The binder covers a patch of strands and neighboring loops on an outer membrane beta-barrel domain-containing protein from Dyadobacter, a surface that mixes nonpolar side chains with polar and charged ones. All structures and binding effects described here are predicted by computation, not measured.

Target sequence, possibly one domain of the protein: MIRYFAAFLLILGMLGHSASAQEASITEWRKDREEAFDQPSKPTPREKKATEPSLPRWSAGLNGGYAYRLFRAGRVYSHDEQEYIKDLKSGIAFGGDIAYFPWKHVGFGLRYEMYKGKANLDSLQSEKVTIQHLSGALIHRSFLKNGKTAILTSLLLGYQPYENKSAVGAQQFTFSGKTMNWGVSVGIEQPISPKFALNLTGTAMMGAIYRLQRKTEFSTETLHLSKDDSVDLSRFSLTLGFRFL

Starting sequence of the 73-residue minibinder: MSEVNRIFFFLFLDYFQKAKEEGKPPELKVIEEDGETFYYYEFDLPGDVKLYFFFVVDSEGRLRKFAKVERKR

Co-folded model of the target and the binder:
């Protein structure tokens, strides 16, 4: 996990630096040329830039899609157990976010997402998993050559509650815990009007639980987990979203 | 331990303690297979289900924990 996180951060840095510098330079050059042609000697050049469309400062979005968990399943002995693990790893993700860009290329966000997954093996065993996060984001925004389409790259840090409602035979349990999360996302945002945009976002999220509560009909226990026994909440998600600009 | 095995481990602890309190300590069983030694307990669960909990010593001497449930026959 750490190796992938570090590599992802390096890629983000290179993309953000290169795209941001090129796009700003080209846009400024063209505008200066047009203004100079009309009136080469002006005492207040700022006034000409007042008619330029402003970049979005605030936005909000609703996001939904697919998520795949990265936990290790260990040894799987039968086809039915393989399908159970596959189902437990595959889930839906949905949520929303707000973003604020005080600068052209750098902004902040607050993101909420809920993952849901479930698996059943006949009447023998079942699990329903809910993983949420509420995260702050540091966002880099770069614009493609059309000046409208944006590549958004984010670092995420936040709070991640976990719940697993499980059954084995006739017995039912609720496992719960919470942890910090951190991750990265890369997305593309395409405006479809002055007020709306679509986005497609890939997110790699990391986190693990070392303190887990188990609730039964009769009791609640706190369970302290070793590194090898921890609940790995790491996952990749791919979400499609609708943004209000 | 895998996500699934965690549920079974806590069930194992419950049934192990229950058996001790009833004065019938669980029987540890042993099977050797392919250079690995499997030490395990089994329990009858409600709903015609068997719970197995294994302690596996591999060829390098490392201890691993593994659990499984099956429907009774």
């Amino acid at each position: 996990m750490i190796r992938y996180f570090a590599a992802f951060l390096l890629i983000l840095g290179m993309l953000g630096h290169s795209a941001s510098a090129q796009e700003a330079s080209i846009t400024e050059w063209r505008k200066d040329r047009e203004e100079a042609f009309d009136q080469p000697s002006k005492p207040t050049p700022r006034e000409k830039k007042a008619t330029e469309p402003s970049l979005p400062r605030w936005s909000a979005g609703l996001n939904g899609g697919y998520a795949y968990r990265l936990f290790r399943a260990g040894r799987v002995y039968s086809h039915d157990e393989q399908e159970y693990i596959k189902d437990l790893k595959s889930g839906i993700a949905f949520g929303g976010d707000i973003a604020y860009f005080p600068w052209k290329h750098v902004g902040f966000g607050l993101r909420y997402e809920m993952y849901k997954g479930k698996a059943n093996l006949d009447s023998l065993q079942s699990e329903k998993v809910t993983i949420q996060h509420l995260s702050g984001a540091l966002i880099h925004r770069s614009f493609l050559k059309n000046g409208k389409t944006a590549i958004l790259t984010s670092l995420l840090l936040g709070y991640q509650p976990y719940e697993n409602k499980s059954a084995v035979g006739a017995q039912q349990f609720t496992f719960s815990g919470k942890t910090m999360n951190w991750g990265v996302s890369v997305g593309i945002e395409q405006p479809i009007s002055p007020k709306f945009a679509l986005n497609l976002t890939g997110t790699a999220m990391m986190g693990a639980i070392y303190r887990l509560q188990r609730k039964t009909e009769f009791s609640t226990e706190t369970l302290h987990l070793s590194k090898d026994d921890s609940v790995d909440l790491s996952r990749f998600s791919l979400t499609l979203g609708f943004r209000f600009l | 331990m895998s996500e699934v095995n965690r549920i079974f481990f806590f069930l194992f602890l419950d049934y192990f303690q229950k058996a001790k309190e009833e004065g019938k300590p669980p029987e540890l069983k042993v099977i050797e297979e392919d250079g690995e030694t499997f030490y395990y307990y089994e329990f009858d669960l409600p709903g015609d289900v068997k719970l197995y909990f294994f302690f596996v010593v591999d060829s390098e001497g490392r201890l691993r924990k593994f659990a499984k449930v099956e429907r009774k026959r």

Every mutation is in the binder. Each design is built on, and compared with, the baseline, meaning the best design so far.

Problem: What happens when the starting design takes E3Q, L11F, F66M and K68E?

Solution: Predicted affinity decreases, and no reliable pose emerges. In the baseline, binder Glu3 in the N-terminal loop forms a salt bridge with target Arg69, Leu11 in helix 1 rests on target Val168 and Phe173, and Phe66 in strand 4 meets target Tyr77. K68E also puts an acid near target Glu81. Any of these changes could be responsible.

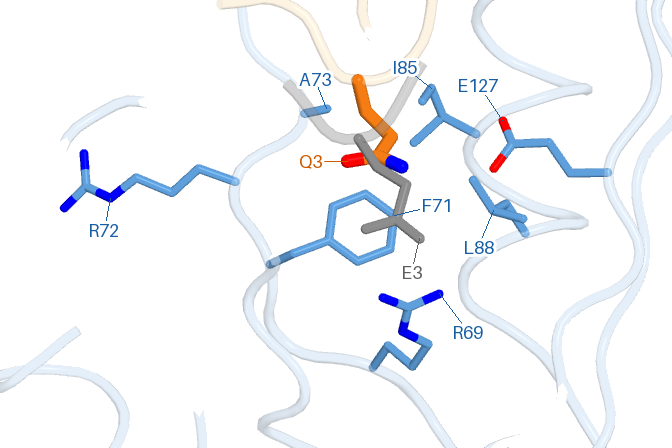
E3Q near target Arg69, Phe71 and Glu127, with the old side chain gray, the new one orange and target residues blue. These views use one predicted model apiece and draw its polar contacts as dashes; only those that persist from model to model count as bonds in the text.

Problem: How does F8L, in helix 1, compare with the starting design?

Solution: It is superior by the score and becomes the baseline. Both side chains pack against target Val168, while elsewhere binder Arg71 gains target Leu124 and binder Arg6 loses target Leu225. The smaller, still nonpolar leucine may fit more comfortably, though the contacts do not settle the cause.

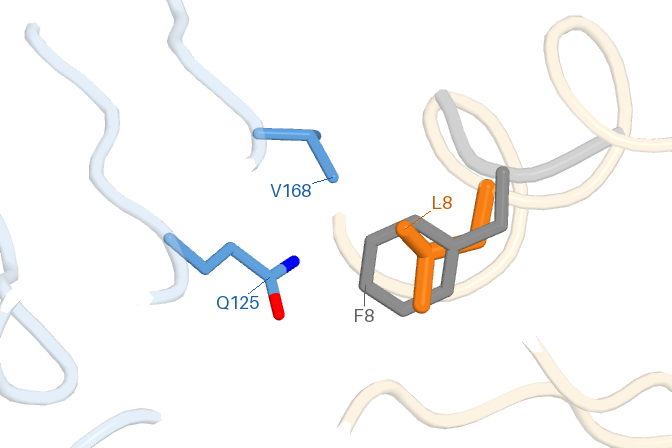
F8L beside target Gln125 and Val168.

Problem: What follows from L8Q together with R64K?

Solution: Predicted affinity decreases sharply, leaving no dependable pose. Glutamine puts a polar amide where binder Leu8 covers target Val168, a plausible penalty. R64K, in strand 4, keeps a positive charge near target Arg75 and looks milder, but is not tested separately.

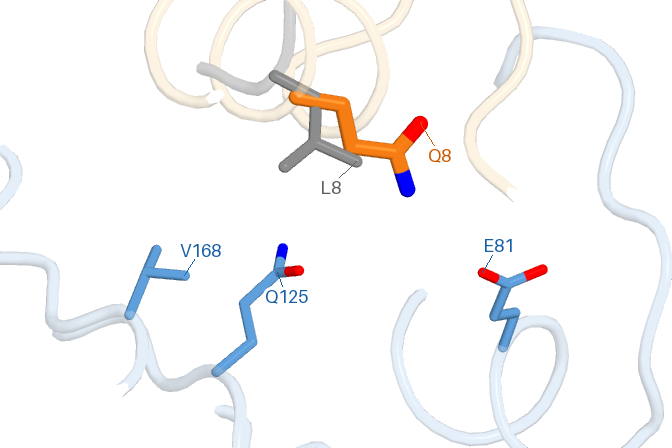
L8Q with target Glu81, Gln125 and Val168.

Problem: What do R6I and I7V do at the start of helix 1?

Solution: Predicted affinity increases greatly, and both join Leu8 in the baseline. Binder Arg6 touches target Val231 and hydrogen-bonds to the backbone of target Asp229 and Ser230; isoleucine instead packs against target Leu212, Leu225 and Val231. Binder Val7 keeps target Glu127 and Phe175 and adds Ser166, while binder Asn5 gains a hydrogen bond to target Glu127. Trading a long, charged side chain for nonpolar packing probably helps, but the credit belongs to the pair.

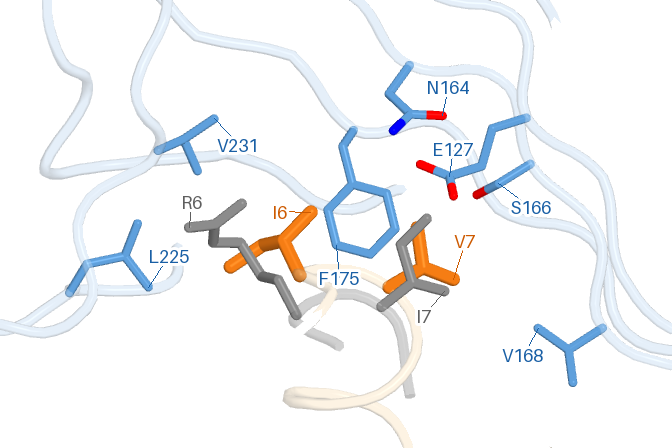
R6I and I7V among target Glu127, Ser166, Phe175, Leu225 and Val231.

Problem: Does K65R, in strand 4, make a difference?

Solution: Predicted affinity is essentially unchanged, so the baseline stays. Lysine and arginine each form a salt bridge with target Asp229, and either positive group seems to serve.

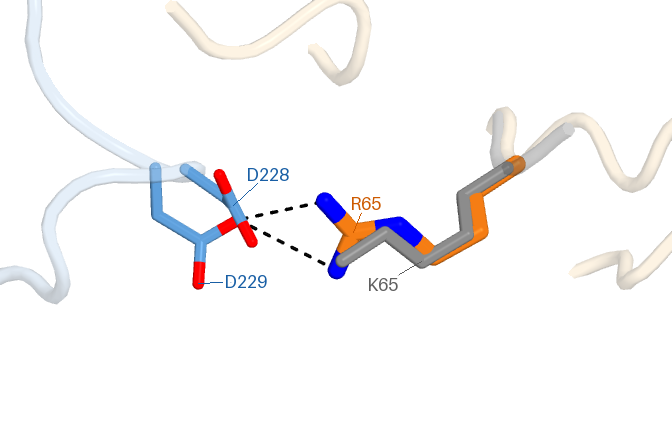
K65R near target Asp228 and Asp229.

Problem: How does the binder respond to E3D and I6F?

Solution: The design is about level by the score and is not kept. Binder Asp3 adds a salt bridge to target Arg72. The ring of binder Phe6 keeps target Leu212 and Val231, leaves Leu225, and reaches Tyr162, Asn164 and Phe175, suggesting room for an aromatic group. Meanwhile binder Lys65 loses its salt bridge and binder Phe10 its backbone hydrogen bond, so gains and losses may cancel.

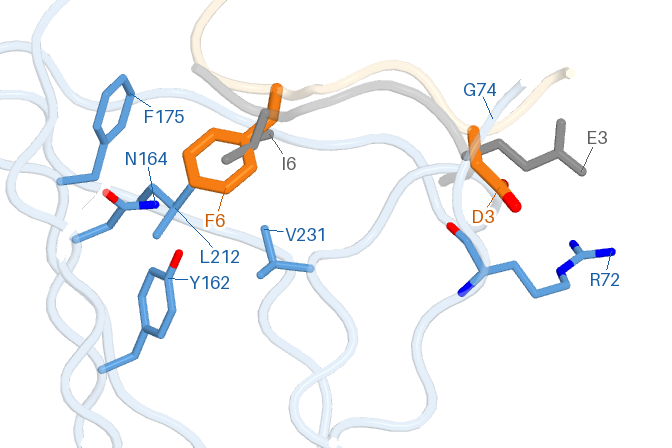
E3D and I6F with target Arg72, Gly74, Tyr162, Phe175 and Val231.

Problem: What comes of F38Y in strand 2 and E70R in strand 4?

Solution: Predicted affinity holds steady, and neither is retained. Binder Phe38 only grazes target Arg75 and Tyr77, whereas tyrosine hydrogen-bonds to both. Binder position 70 just brushes target Leu124 with either charge. New hydrogen bonds need not pay, perhaps because they replace bonds to water.

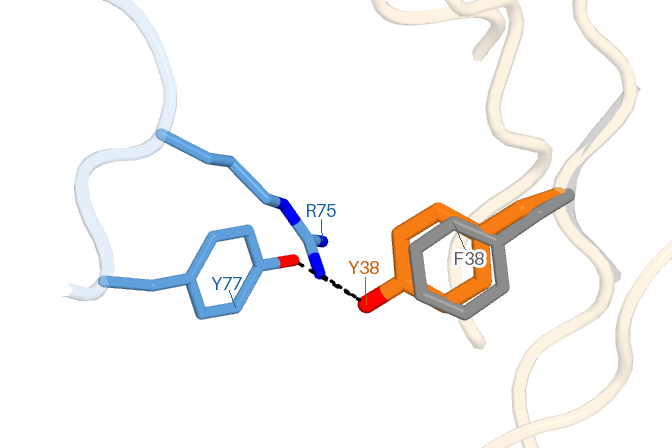
F38Y beside target Arg75 and Tyr77.

Problem: How do L45P in strand 2 and R71F in strand 4 fare?

Solution: The design is inferior by the score. Binder Phe71 packs on target Ser123 and Leu124 but cannot make arginine's hydrogen bond to Ser123. Binder Pro45 gives up leucine's faint contact with target Val168 and Gln171 and, lacking a backbone NH, may disturb its strand. Either could explain the drop.

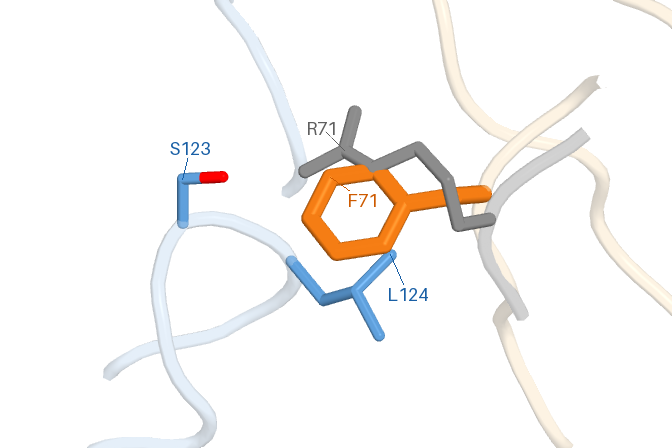
R71F next to target Ser123 and Leu124.

Problem: What is the effect of D14E, E36G, K65L and F66L?

Solution: Predicted affinity decreases steeply, with no trustworthy pose. E36G in strand 2 and K65L in strand 4 remove the charges that pair with target Arg75 and Asp229. F66L removes the ring lying on target Arg75 and Tyr77. D14E lengthens a helix 1 acid that pairs with target Arg214 but sits near target Glu221. The damage may be cumulative.

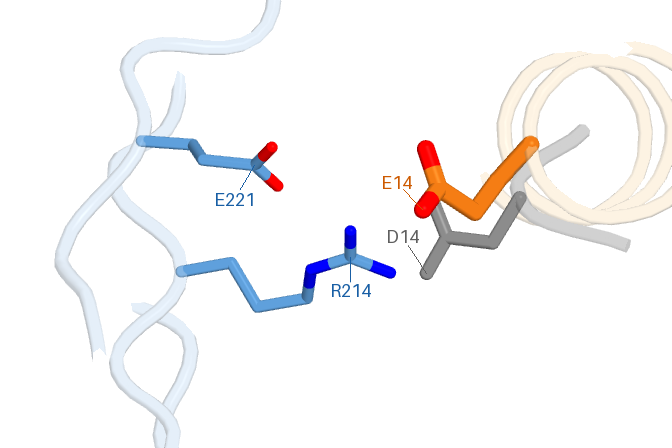
D14E with target Arg214 and Glu221, the variant overlaid on the baseline's pose.

Problem: What happens to the design with I6R, V7I, L8K and F10L, all in helix 1?

Solution: It is far inferior by the score, and the pose shifts. Binder Arg6 exchanges nonpolar packing for hydrogen bonds to the backbone of target Asp229 and Ser230, while binder Ile7 adds target Phe173. Binder Lys8 loses target Val168, and binder Leu10 loses target Leu225. Charges on this largely nonpolar face are a likely cost, though none is isolated.

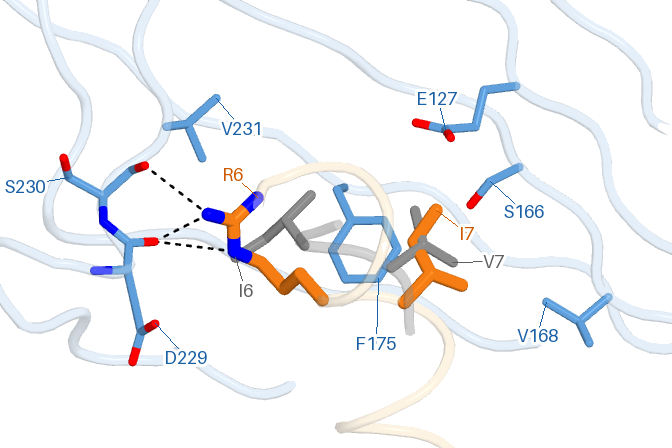
I6R and V7I with target Glu127, Phe175, Asp229, Ser230 and Val231.

Problem: What does F10L do alone?

Solution: Predicted affinity decreases. Binder Phe10 lies against target Leu223 and Leu225, and its backbone hydrogen-bonds to target Arg214. Leucine keeps Leu223 and picks up target Phe175, but loses Leu225 and the hydrogen bond. In this setting, the broader ring appears to span the site better.

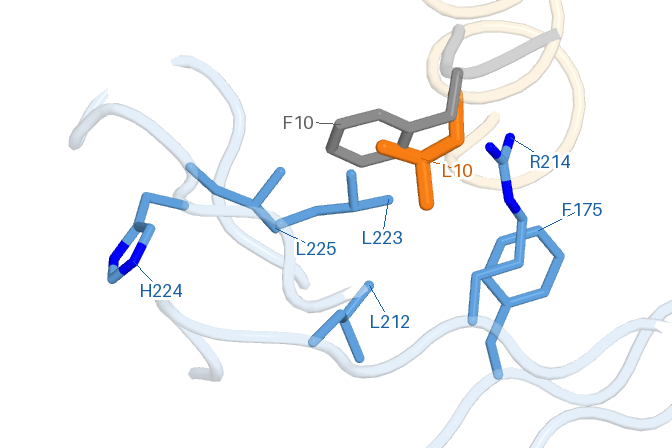
F10L among target Phe175, Arg214, Leu223 and Leu225.

Problem: And if L8W accompanies F10L?

Solution: The decrease in predicted affinity is large, and the binder finds no convincing pose. Since F10L alone costs less, tryptophan probably adds harm. Its bulk may not fit where binder Leu8 meets target Gln125 and Val168.

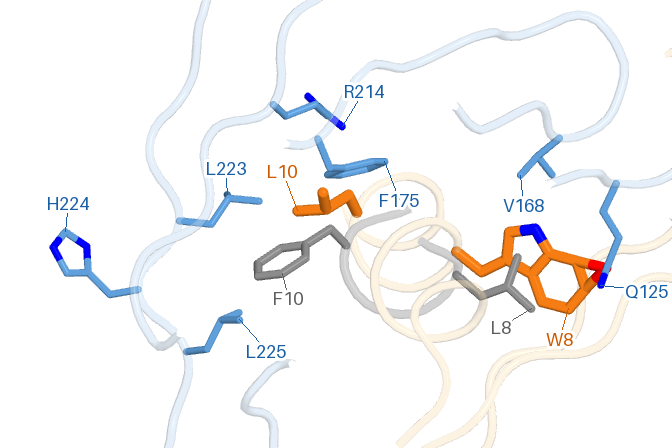
L8W and F10L with target Gln125, Val168, Leu223 and Leu225.

Problem: Where do L8F, F9K, D14N and E70R leave the design?

Solution: It is markedly inferior by the score. Binder Phe8 touches target Gln125 but loses Val168, and neutral Asn14 gives up the salt bridge to target Arg214. Binder Lys9, in helix 1, gains a salt bridge to target Asp229, while Arg70 remains marginal. The changes at 8 and 14 are plausible causes, and the new charge pair does not rescue the design.

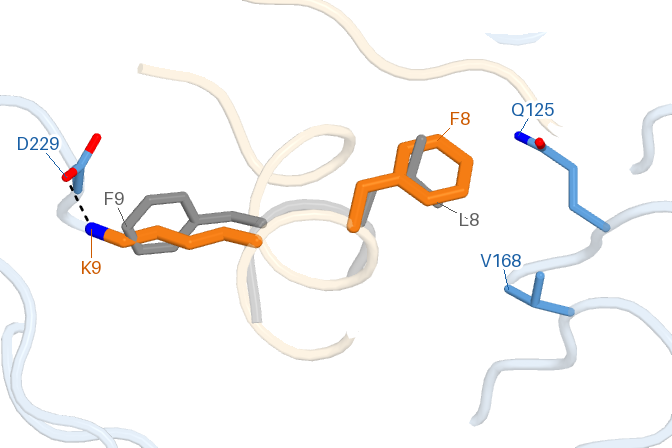
L8F and F9K with target Gln125, Val168 and Asp229.

Problem: Does E70Q, in strand 4, matter?

Solution: Predicted affinity hardly moves, and the baseline stands. Glutamate and glutamine both merely skim target Leu124, so the charge here seems to matter little.

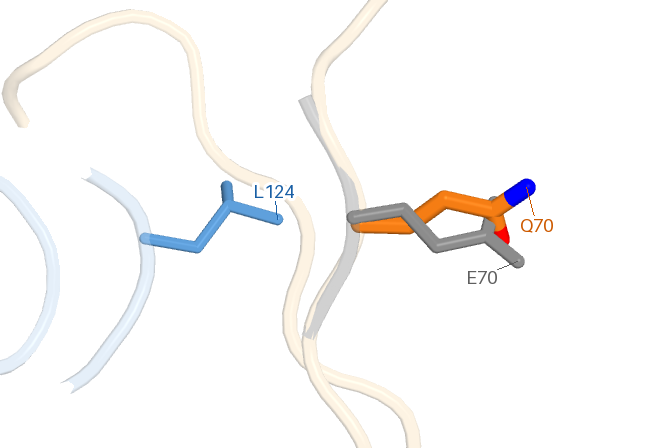
E70Q near target Leu124.

Problem: What results from S2E, Y15L, L45V and R73Q?

Solution: The design is comparable by the score and is set aside. Binder Glu2, in the N-terminal loop, gives up serine's contacts with target Asp229 and Ser230 and hovers by target Arg72 to Gly74. Binder Leu15, in helix 1, loses tyrosine's hydrogen bond to target Gln171, while binder Val45 gains packing on target Val168. The binder's C-terminal residue 73 makes no lasting contact either way. Small effects may balance out.

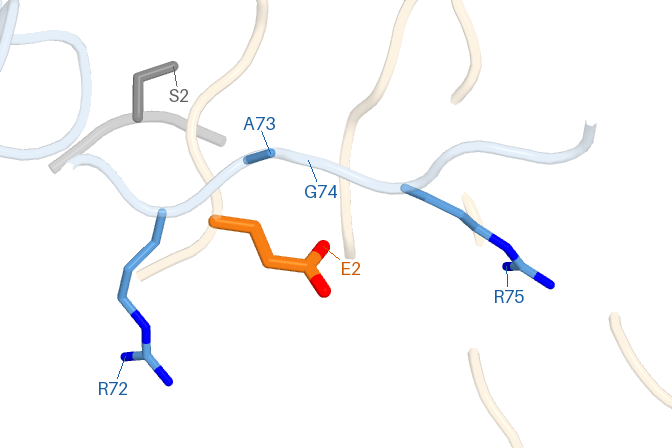
S2E near target Arg72, Ala73 and Gly74, with the old binder overlaid on the new pose.

Problem: How does F10L behave alongside F66H?

Solution: Predicted affinity stays about the same, and the baseline is unchanged. Binder Leu10 again trades target Leu225 for Phe175. Binder His66 keeps target Tyr77, leaves Arg75 and hydrogen-bonds to Glu81, which loses its salt bridge with binder Lys68. Because F10L alone is unfavorable, histidine may be compensating, though it is never tested by itself.

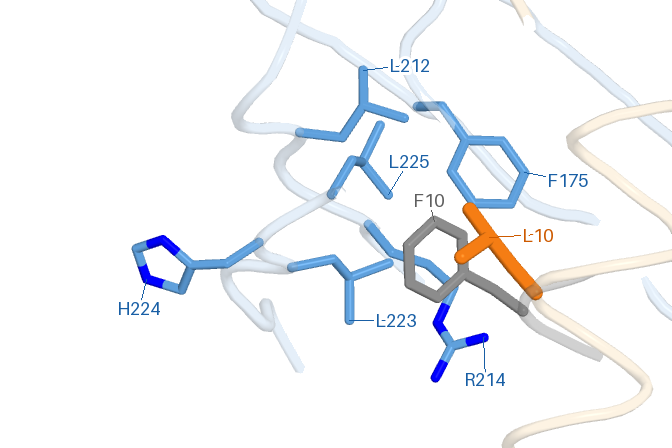
F10L with target Phe175, Arg214, Leu223 and Leu225.

Problem: What do S2E, F9Y, K65R and R73Q do together?

Solution: Predicted affinity increases, and all four enter the baseline. Binder Phe9 scarcely reaches target Asp229, whereas Tyr9 packs against target Leu225. Binder Glu2 settles on target Gly74, and binder Glu3 trades its backbone hydrogen bond with Gly74 for bonds to the backbone of target Arg72 and Asp232. Binder Arg65 keeps the bridge to target Asp229, Gln73 stays clear, and Phe10 loses its backbone hydrogen bond. F9Y is a tempting explanation, since the others appear in neutral designs, but it is not isolated.

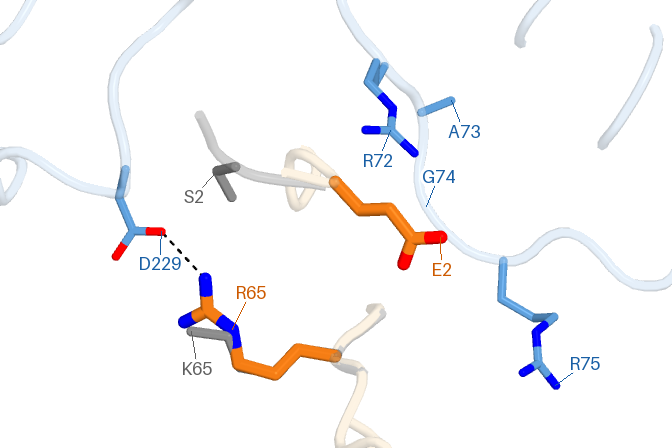
S2E and K65R with target Arg72, Gly74 and Asp229, the old binder overlaid on the new pose.

This last design is the best overall. It carries S2E, R6I, I7V, F8L, F9Y, K65R and R73Q, has a confidently modelled interface, and is far superior to the start by the score.

Final sequence: MEEVNIVLYFLFLDYFQKAKEEGKPPELKVIEEDGETFYYYEFDLPGDVKLYFFFVVDSEGRLRRFAKVERKQ

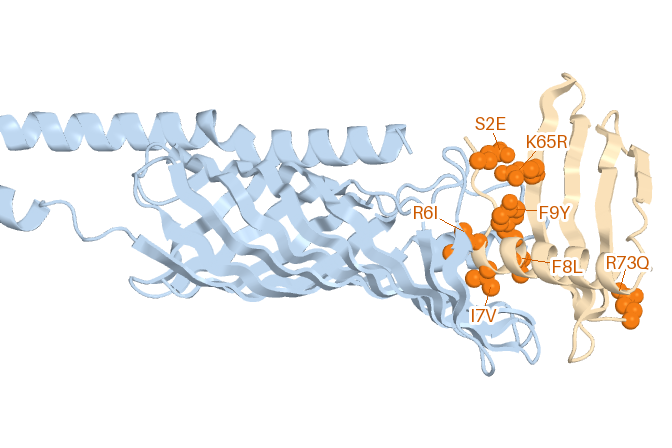
The final complex, with the target pale blue, the binder pale orange and side chains that differ from the start as orange spheres.

The predictions favor a binder whose helix 1 presents a closely fitted nonpolar face. Position 6 suits isoleucine, or possibly phenylalanine, near target Phe175 and Val231, paired with a small valine at 7. Position 8 prefers leucine against target Gln125 and Val168. The best design also lays binder Tyr9 on target Leu225, Phe10 on target Leu223 and Leu225, and Leu11 on target Val168 and Phe173.

Around that core, the predictions favor keeping complementary charges, although the evidence comes mostly from combined mutations: binder Asp14 for target Arg214, binder Glu36 for target Arg75, and lysine or arginine at binder 65 for target Asp229. The best design likewise keeps a ring at binder 66 against target Tyr77, and binder Arg71 bonded to target Ser123. Binder positions 70 and 73 appear permissive.

The predictions argue against arginine at binder position 6, polar, charged or bulky side chains at 8, shrinking Phe10 on its own, and stripping several salt bridges at once. They also give little reward for extra hydrogen bonds at the edge of the interface.